Side-chain replacements in a minibinder against glutaredoxin arsenate reductase

The target is bacterial glutaredoxin arsenate reductase, with the sequence: MEKIYNVLVLCTGNSARSILGEVLFNHLGNGKFRAFSAGSNPTGKVNPMAIELLSEMGFSVSGLRSKSWDEFSQPDAPEFDFVFTVCDNAAGEVCPVWPGHPVTAHWGIPDPAHVEPEEARRDAFRKAYSQLARRIQLFMALPIEKIDKLTLKHQLSEIGRIED

The starting design is a minibinder of 79 residues: DEDLRELYSLVKELKENPDPEIYKRVVEIAKALGFDGMADMIKAFPKGDDDDDDDDGRFFFDMNIEELIFLAKLLRSAQ

The predicted pose of the binder on its target:
């Protein structure tokens, strides 16, 4: 039976980039991945433009929450195989020790949430979505079960350096 | 090592010469190496072509040959 990998996507607020990442990982993982998201300082509310974009793309948005990474430090939390940081603040913060000793990678992307004016902000959300989708798709093409963790960490770092 | 080099070379060739036989050979080598995700990606490449942007826009991820070259290079360097 094939392993299902647990993925955690982190951002400071867990309202925009990490929400998009969670949804995209669950979809593109095609049953092979189970993705979650969290924030170091959650806003408590998913950004309306993230909801708007995901709805337009046909995704269910029920159940999406802005939540603290403390939920995933509990004894009954999933053991993560992979942890991705998608904003610079999360990369610089002291993270909890995650159960499962995951492979970690920094996939920082520009913050779409504060771009002005509103139409430019929508474009920034579409760009963030596309950048995440591209990186996730490349990750899904790797034979991760055949690659040692140090090599995989390097390869994921290389994927994170891709620019649109 | 030799199979990875052949894979990378053939993928680069596809950029200039999108020959169906080269695509088949790339898929064969990828599967033989256990790179099923890469093989599946190639199968999803647009055959026809001139897809309307409306149909393509569902998820904003139209993979192309440059991503395939990137993957082949990445896998080759892991030796």
């Amino acid at each position: 039976m094939e392993k299902i990998y647990n993925v955690l996507v982190l951002c400071t607020g867990n309202s925009a980039r990490s929400i998009l990442g969670e949804v995209l990982f669950n979809h593109l993982g095609n049953g092979k991945f189970r993705a979650f998201s969290a924030g170091s300082n959650p806003t408590g509310k998913v950004n309306p433009m993230a909801i708007e974009l995901l709805s337009e793309m046909g995704f269910s948005v029920s159940g999406l929450r802005s939540k603290s990474w403390d939920e995933f430090s509990q004894p009954d939390a999933p053991e993560f195989d992979f942890v991705f940081t998608v904003c610079d603040n999360a990369a610089g913060e002291v993270c909890p020790v995650w159960p499962g000793h995951p492979v970690t990678a920094h996939w920082g992307i520009p913050d779409p949430a504060h771009v002005e004016p509103e139409e430019a902000r929508r474009d920034a959300f579409r760009k963030a979505y596309s950048q995440l989708a591209r990186r996730i798709q490349l990750f899904m093409a790797l034979p991760i079960e055949k690659i040692d963790k140090l090599t995989l960490k390097h390869q994921l770092s290389e994927i994170g350096r891709i620019e649109d | 090592d030799e199979d990875l080099r052949e894979l990378y070379s053939l993928v680069k060739e596809l950029k200039e010469n999108p020959d169906p036989e080269i695509y088949k050979r790339v898929v064969e080598i990828a599967k033989a190496l256990g790179f099923d995700g890469m093989a599946d990606m190639i199968k999803a490449f647009p055959k026809g072509d001139d897809d309307d942007d409306d149909d393509d826009g569902r998820f904003f991820f139209d993979m192309n040959i440059e991503e395939l070259i990137f993957l082949a290079k990445l896998l080759r360097s892991a030796q």

All structures and binding changes described here are computational predictions, and none has been confirmed by measurement.

In step 1, the binder replacement G34S is predicted to be harmful for binding. G34 sits in a loop and only grazes the target's P143 and K146. With serine there, the binder cannot be placed reliably on the target, so there are no new contacts to compare. The loop may need a backbone shape that glycine adopts more easily. The starting design remains the parent sequence, the best design so far and the one on which the next replacement is made.

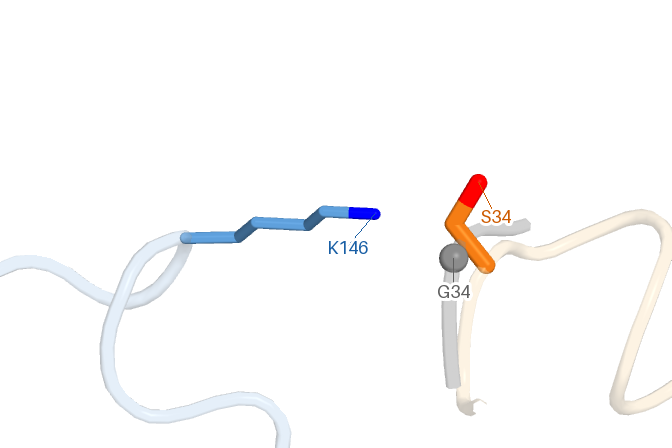
G34S beside target K146, with the old side chain in gray, the new one in orange and the target in blue. Only one of the repeated predictions is pictured each time, with dashes for its possible hydrogen bonds; the text counts only contacts that most of the models share.

In step 2, the binder carrying E67D compares favorably with the parent sequence in computed binding. In helix 4, E67 forms a salt bridge with the target's R134 and rests against its L138. Aspartate keeps the bridge and gives up the leucine contact. A shorter, less flexible side chain may hold the same charge in place at a lower cost. E67D is carried forward.

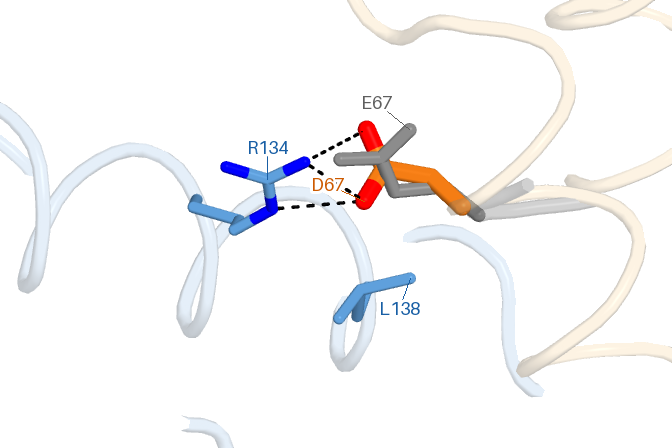
E67D with target residues R134 and L138.

Following D67Q in step 3, the target is expected to be bound less well than by the parent sequence. Glutamine still lies against the target's R134, but its neutral amide cannot form the salt bridge. The binder's M63 also loses contact with target L138. Since both acids form the bridge, the result suggests that negative charge is what matters here. D67 stays.

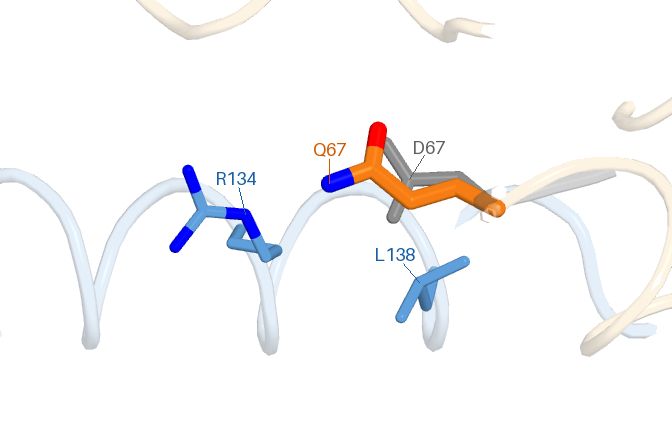
D67Q with target residues R134 and L138.

Step 4 adds F60Y, which should leave binding about the same. Neither ring makes a lasting contact with the target from this loop position. A hydrogen bond appears elsewhere, between binder R58 and target H27, but brings no clear predicted benefit. The replacement is not kept.

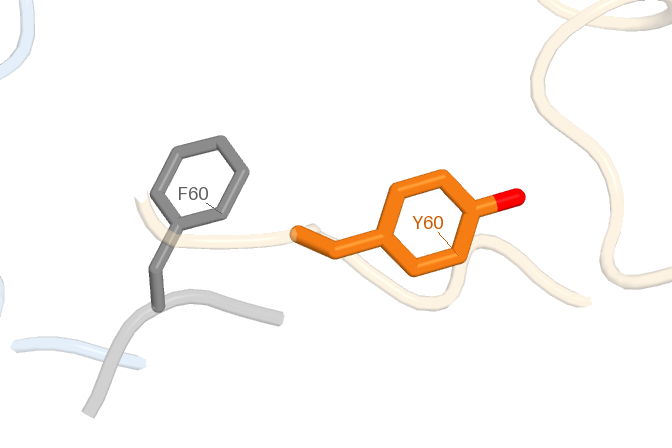
F60Y with the old binder overlaid on the new pose and no target residue close enough to draw.

If G37M is made, as in step 5, binding is predicted to be poorer. G37 in helix 3 only brushes the target's M140 and A141, whereas methionine settles against its K32 and M140. However, the backbone hydrogen bond between binder M38 and target A141 disappears, as does the contact of binder M63 with target L138. The added bulk probably keeps the backbones from approaching closely. G37 is retained.

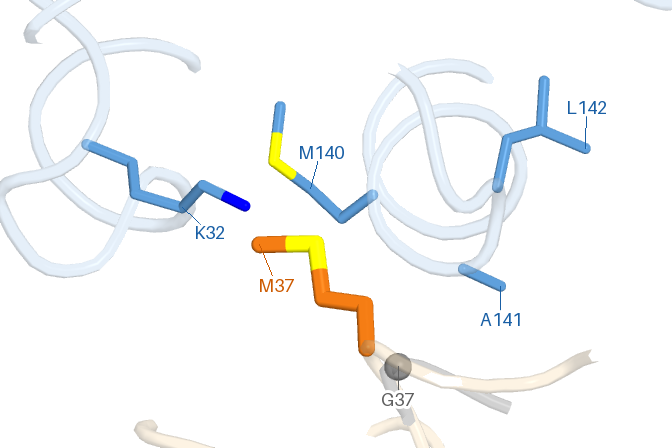
G37M among target residues K32, M140, A141 and L142.

Step 6 combines M63R and A72L, both in helix 4, and the pair is predicted to be highly beneficial. M63 lies against the target's Q137 and L138, while the arginine that replaces it sits near target R134, where like charges would normally repel. Position 72 has no consistent target contact with either side chain. The binder shifts on the target, and its F61, L71 and L74 lose contact with target A133, A141 and I159, respectively. These contacts do not explain the large gain, and neither replacement can be credited alone. Both enter the parent sequence.

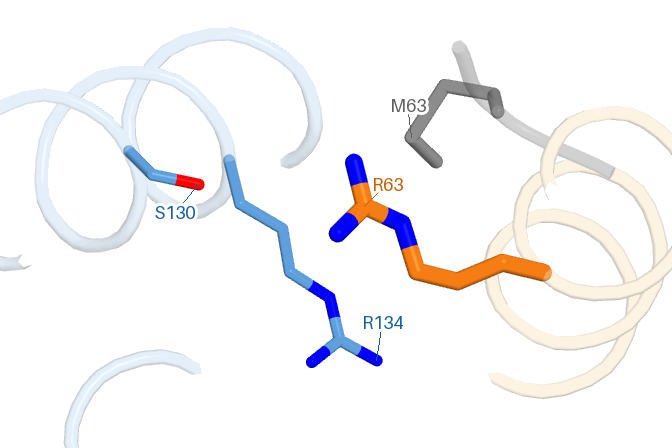
M63R near target S130 and R134, with the old binder overlaid on the new pose.

In step 7, the binder carrying M41Y and L71K compares very unfavorably with the parent sequence in computed binding. Beforehand, M41 in helix 3 touches the target's A141, and L71 in helix 4 nestles against its L138 and L142. Afterward, no dependable arrangement of the complex emerges. Burying a charged lysine among leucines is a plausible cause, although this step alone cannot separate the two replacements. The pair is dropped.

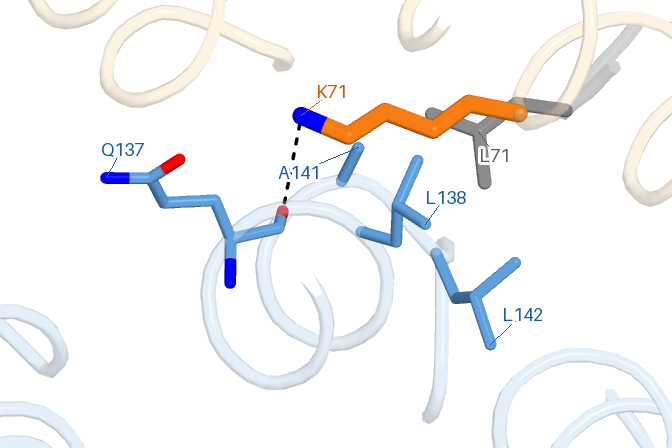
L71K with target residues Q137, L138, A141 and L142.

Following D67Q and L75I in step 8, binding is expected to be worse than with the parent sequence. D67, which in the current pose also touches target L138, again loses its salt bridge to target R134 on becoming glutamine, though the leucine contact survives. Farther along helix 4, isoleucine meets the target's L142 and P143 just as L75 does. The missing bridge is the likelier cause given step 3, but a cost from isoleucine cannot be excluded. Neither is kept.

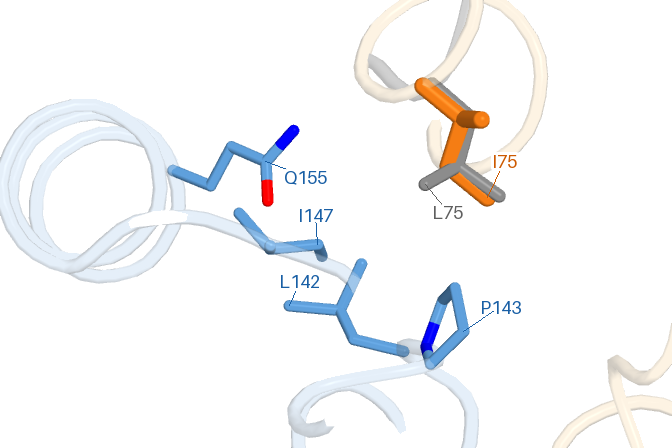
L75I with target residues L142, P143, I147 and Q155.

Adding D40F and M41Y to helix 3 in step 9 should make binding weaker. D40 has no persistent target contact, whereas phenylalanine reaches the target's Q137. Tyrosine keeps methionine's contact with target A141, also meets Q137, and hydrogen bonds to the backbone of target L138. Binder L71 and L74 regain target A141 and I159, respectively. Against this, binder M38 loses its backbone hydrogen bond to target A141, and binder L75 parts from target L142. As in step 5, the new contacts may not repay the loss of close backbone pairing. The parent sequence is unchanged.

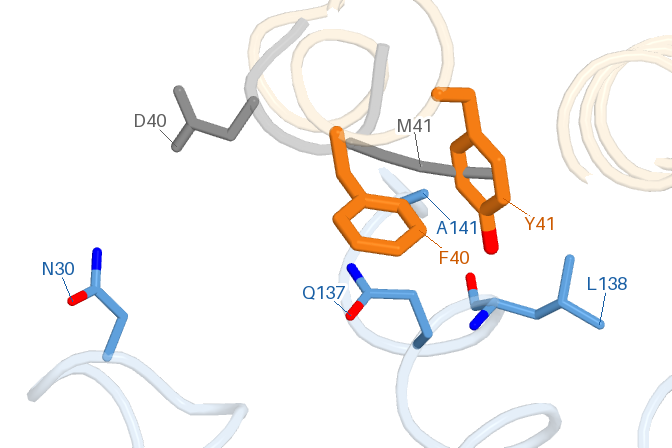
D40F and M41Y with target residues N30, Q137, L138 and A141.

If V26A and D62N are made, as in step 10, predicted binding is comparable to that of the parent sequence. Position 26 in helix 2 makes no lasting target contact either way, and position 62 in helix 4 goes from none to skimming the target's Q137 and L138. The pose shifts, bringing binder R58 against target M57 and F59, taking binder R63 away from target R134, and separating binder F70 from target L138. These changes may be minor or may cancel out. Neither replacement is carried forward.

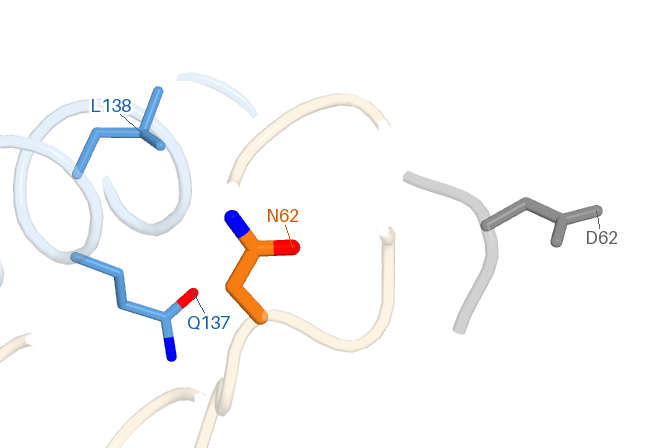
D62N near target Q137 and L138, with the old binder overlaid on the new pose.

Step 11 makes M41Y on its own, and it is predicted to be beneficial. Where methionine touches only the target's A141, tyrosine spreads across its Q137, L138 and A141, and the binder's M38 keeps its backbone hydrogen bond. Elsewhere, binder F35 gains target K146, while binder F70 leaves target L138. A broad ring with a polar tip seems to suit this partly polar, partly hydrophobic surface. Steps 7 and 9 start from the same parent sequence, so their losses point to L71K and D40F, either alone or in combination with the tyrosine. M41Y is carried forward.

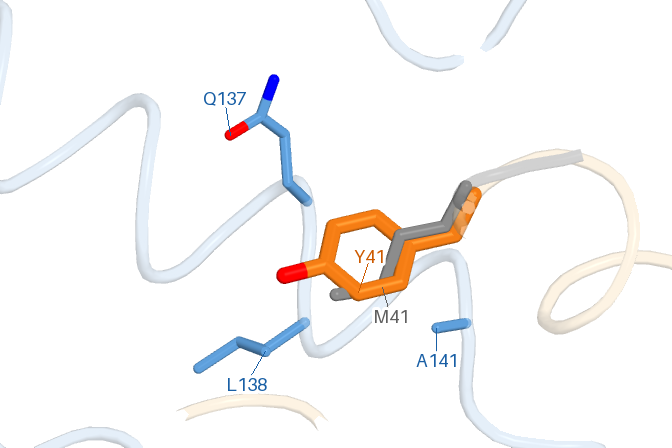
M41Y with target residues Q137, L138 and A141.

In step 12, the binder carrying L71W is computed to bind far less favorably than the parent sequence. Tryptophan keeps leucine's contacts with the target's L138 and L142, adds its A141, and hydrogen bonds to the L138 backbone. Yet binder F35, M38 and Y41 lose their packing against target K146, A141 and L138, respectively. The large ring probably acts as a wedge that lifts its neighbors away. Together with step 7, this suggests a site suited to a hydrophobic side chain of moderate size. L71 stays.

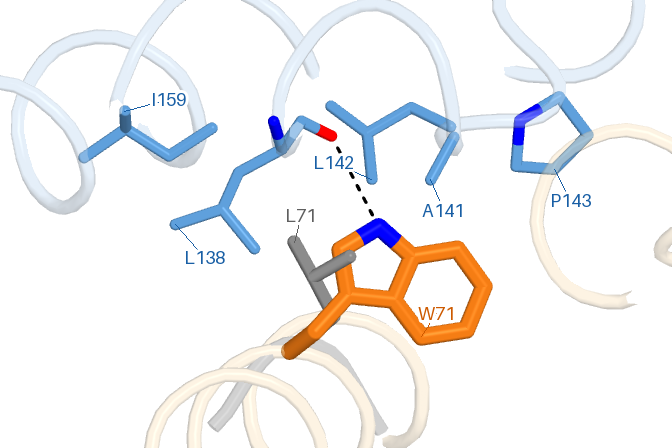
L71W among target residues L138, A141, L142, P143 and I159.

Following E28A in step 13, the target is expected to be bound about as well as by the parent sequence. This helix 2 position has no regular contact with the target as either glutamate or alanine, which is presumably why removing the charge matters little. The replacement is not kept.

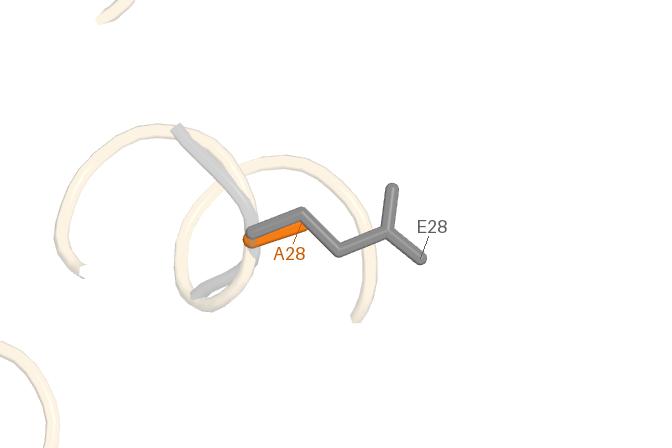
E28A, with no target residue near enough to draw.

Adding F35D and L75W in step 14 should make binding much weaker. The loop residue F35 lies against the target's P143 and K146, but aspartate retains only P143 and forms no salt bridge with the lysine. At position 75, tryptophan keeps target P143 but loses target L142. Binder M38 also stops packing against target A141. Lost aromatic surface, crowding by tryptophan or both could be responsible, and the two replacements are dropped.

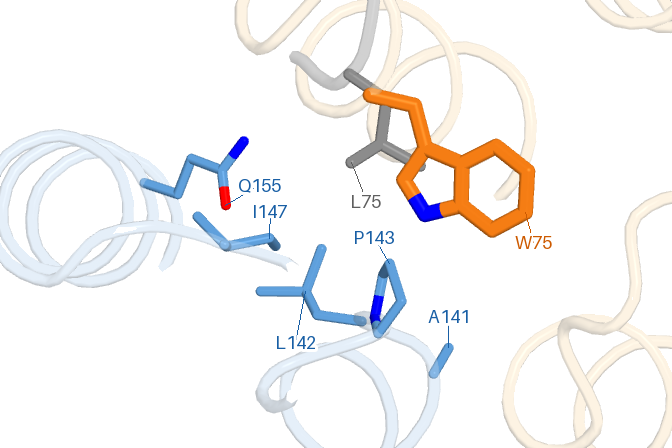
L75W among target residues A141, L142, P143, I147 and Q155.

If F35Y is made, as in step 15, binding is predicted to be comparable. Tyrosine covers the target's P143 and K146 as phenylalanine does. The ring appears to supply the useful contact, with the hydroxyl adding little. F35 is retained.

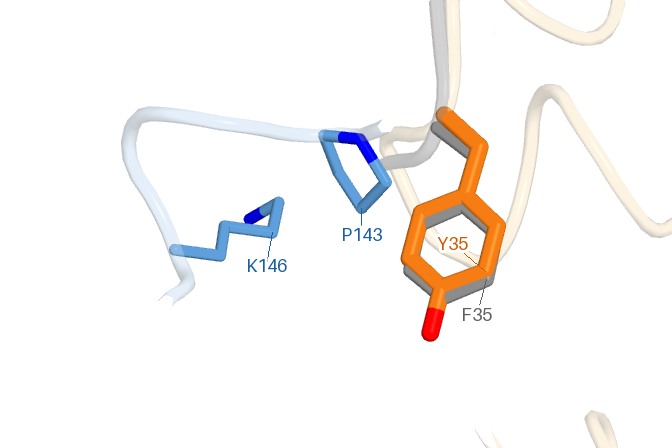
F35Y with target residues P143 and K146.

Step 16 pairs V11A with L75Q, a combination predicted to be inconsequential for binding. Position 11 in helix 1 has no stable target contact before or after. At position 75, glutamine keeps the target's P143 and trades contact with its L142 for a hydrogen bond to its Q155, while binder Y41 loses target L138. The new polar bond may offset the lost hydrophobic packing. The parent sequence is unchanged.

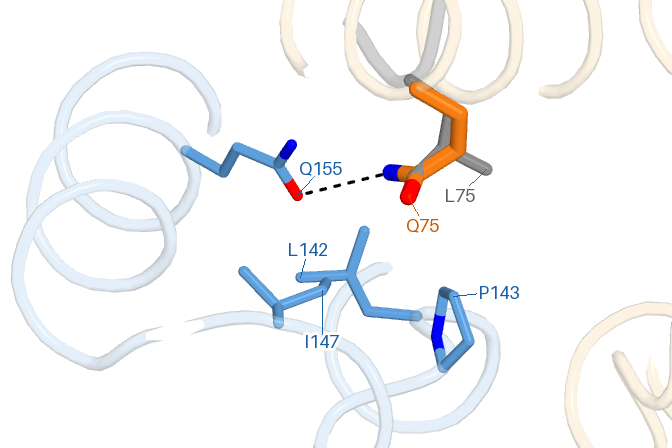
L75Q with target residues L142, P143, I147 and Q155.

In step 17, the binder carrying F35W is computed to bind comparably to the parent sequence. Tryptophan rests on the same target residues, P143 and K146. With phenylalanine, tyrosine and tryptophan all faring alike, this loop site seems to have room for a larger ring without rewarding it. F35 stays.

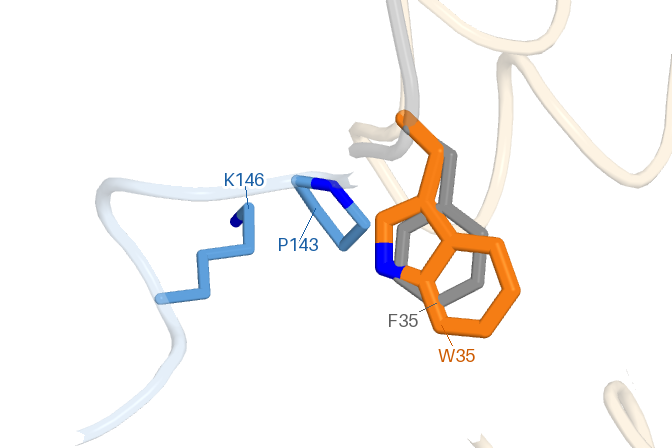
F35W with target residues P143 and K146.

The best design overall carries M41Y, M63R, D at position 67 from E67D, and A72L. It is predicted to bind far better than the starting design, and its interface is modelled with confidence. Its sequence is: DEDLRELYSLVKELKENPDPEIYKRVVEIAKALGFDGMADYIKAFPKGDDDDDDDDGRFFFDRNIEDLIFLLKLLRSAQ

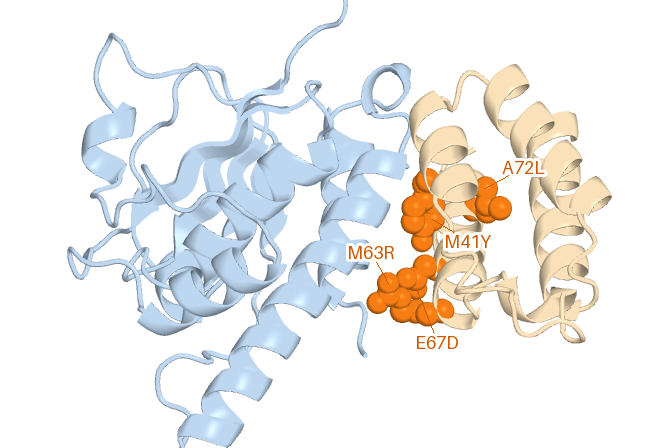
The whole final complex, with the target in pale blue, the binder in pale orange and the side chains that differ from the start as orange spheres.

The predictions favor a binder that covers the target's hydrophobic patch of L138, A141, L142 and P143 and offers an acid to its R134. In binder helix 4, that means aspartate at 67, ahead of glutamate or glutamine, and leucine at 71. Leucine also serves at 75, where glutamine appears tolerated when it can bond to target Q155. Binder F70 and L74, which are never varied, extend the interface over the target's Q155, E158, I159 and I162. Binder R63 and L72 are strongly favored as a pair, for reasons the contacts do not reveal.

In helix 3 and the loop before it, the predictions favor tyrosine at 41, an aromatic ring at 35, glycine at 34 and 37, and an intact backbone hydrogen bond between binder M38 and target A141. They disfavor removing the charge at 67 and probably adding one at 71, as well as the combination of F35D and L75W. They also disfavor extra bulk at 37, at 71, or at 40 alongside Y41, where a larger side chain gains contacts of its own while its neighbors lose theirs.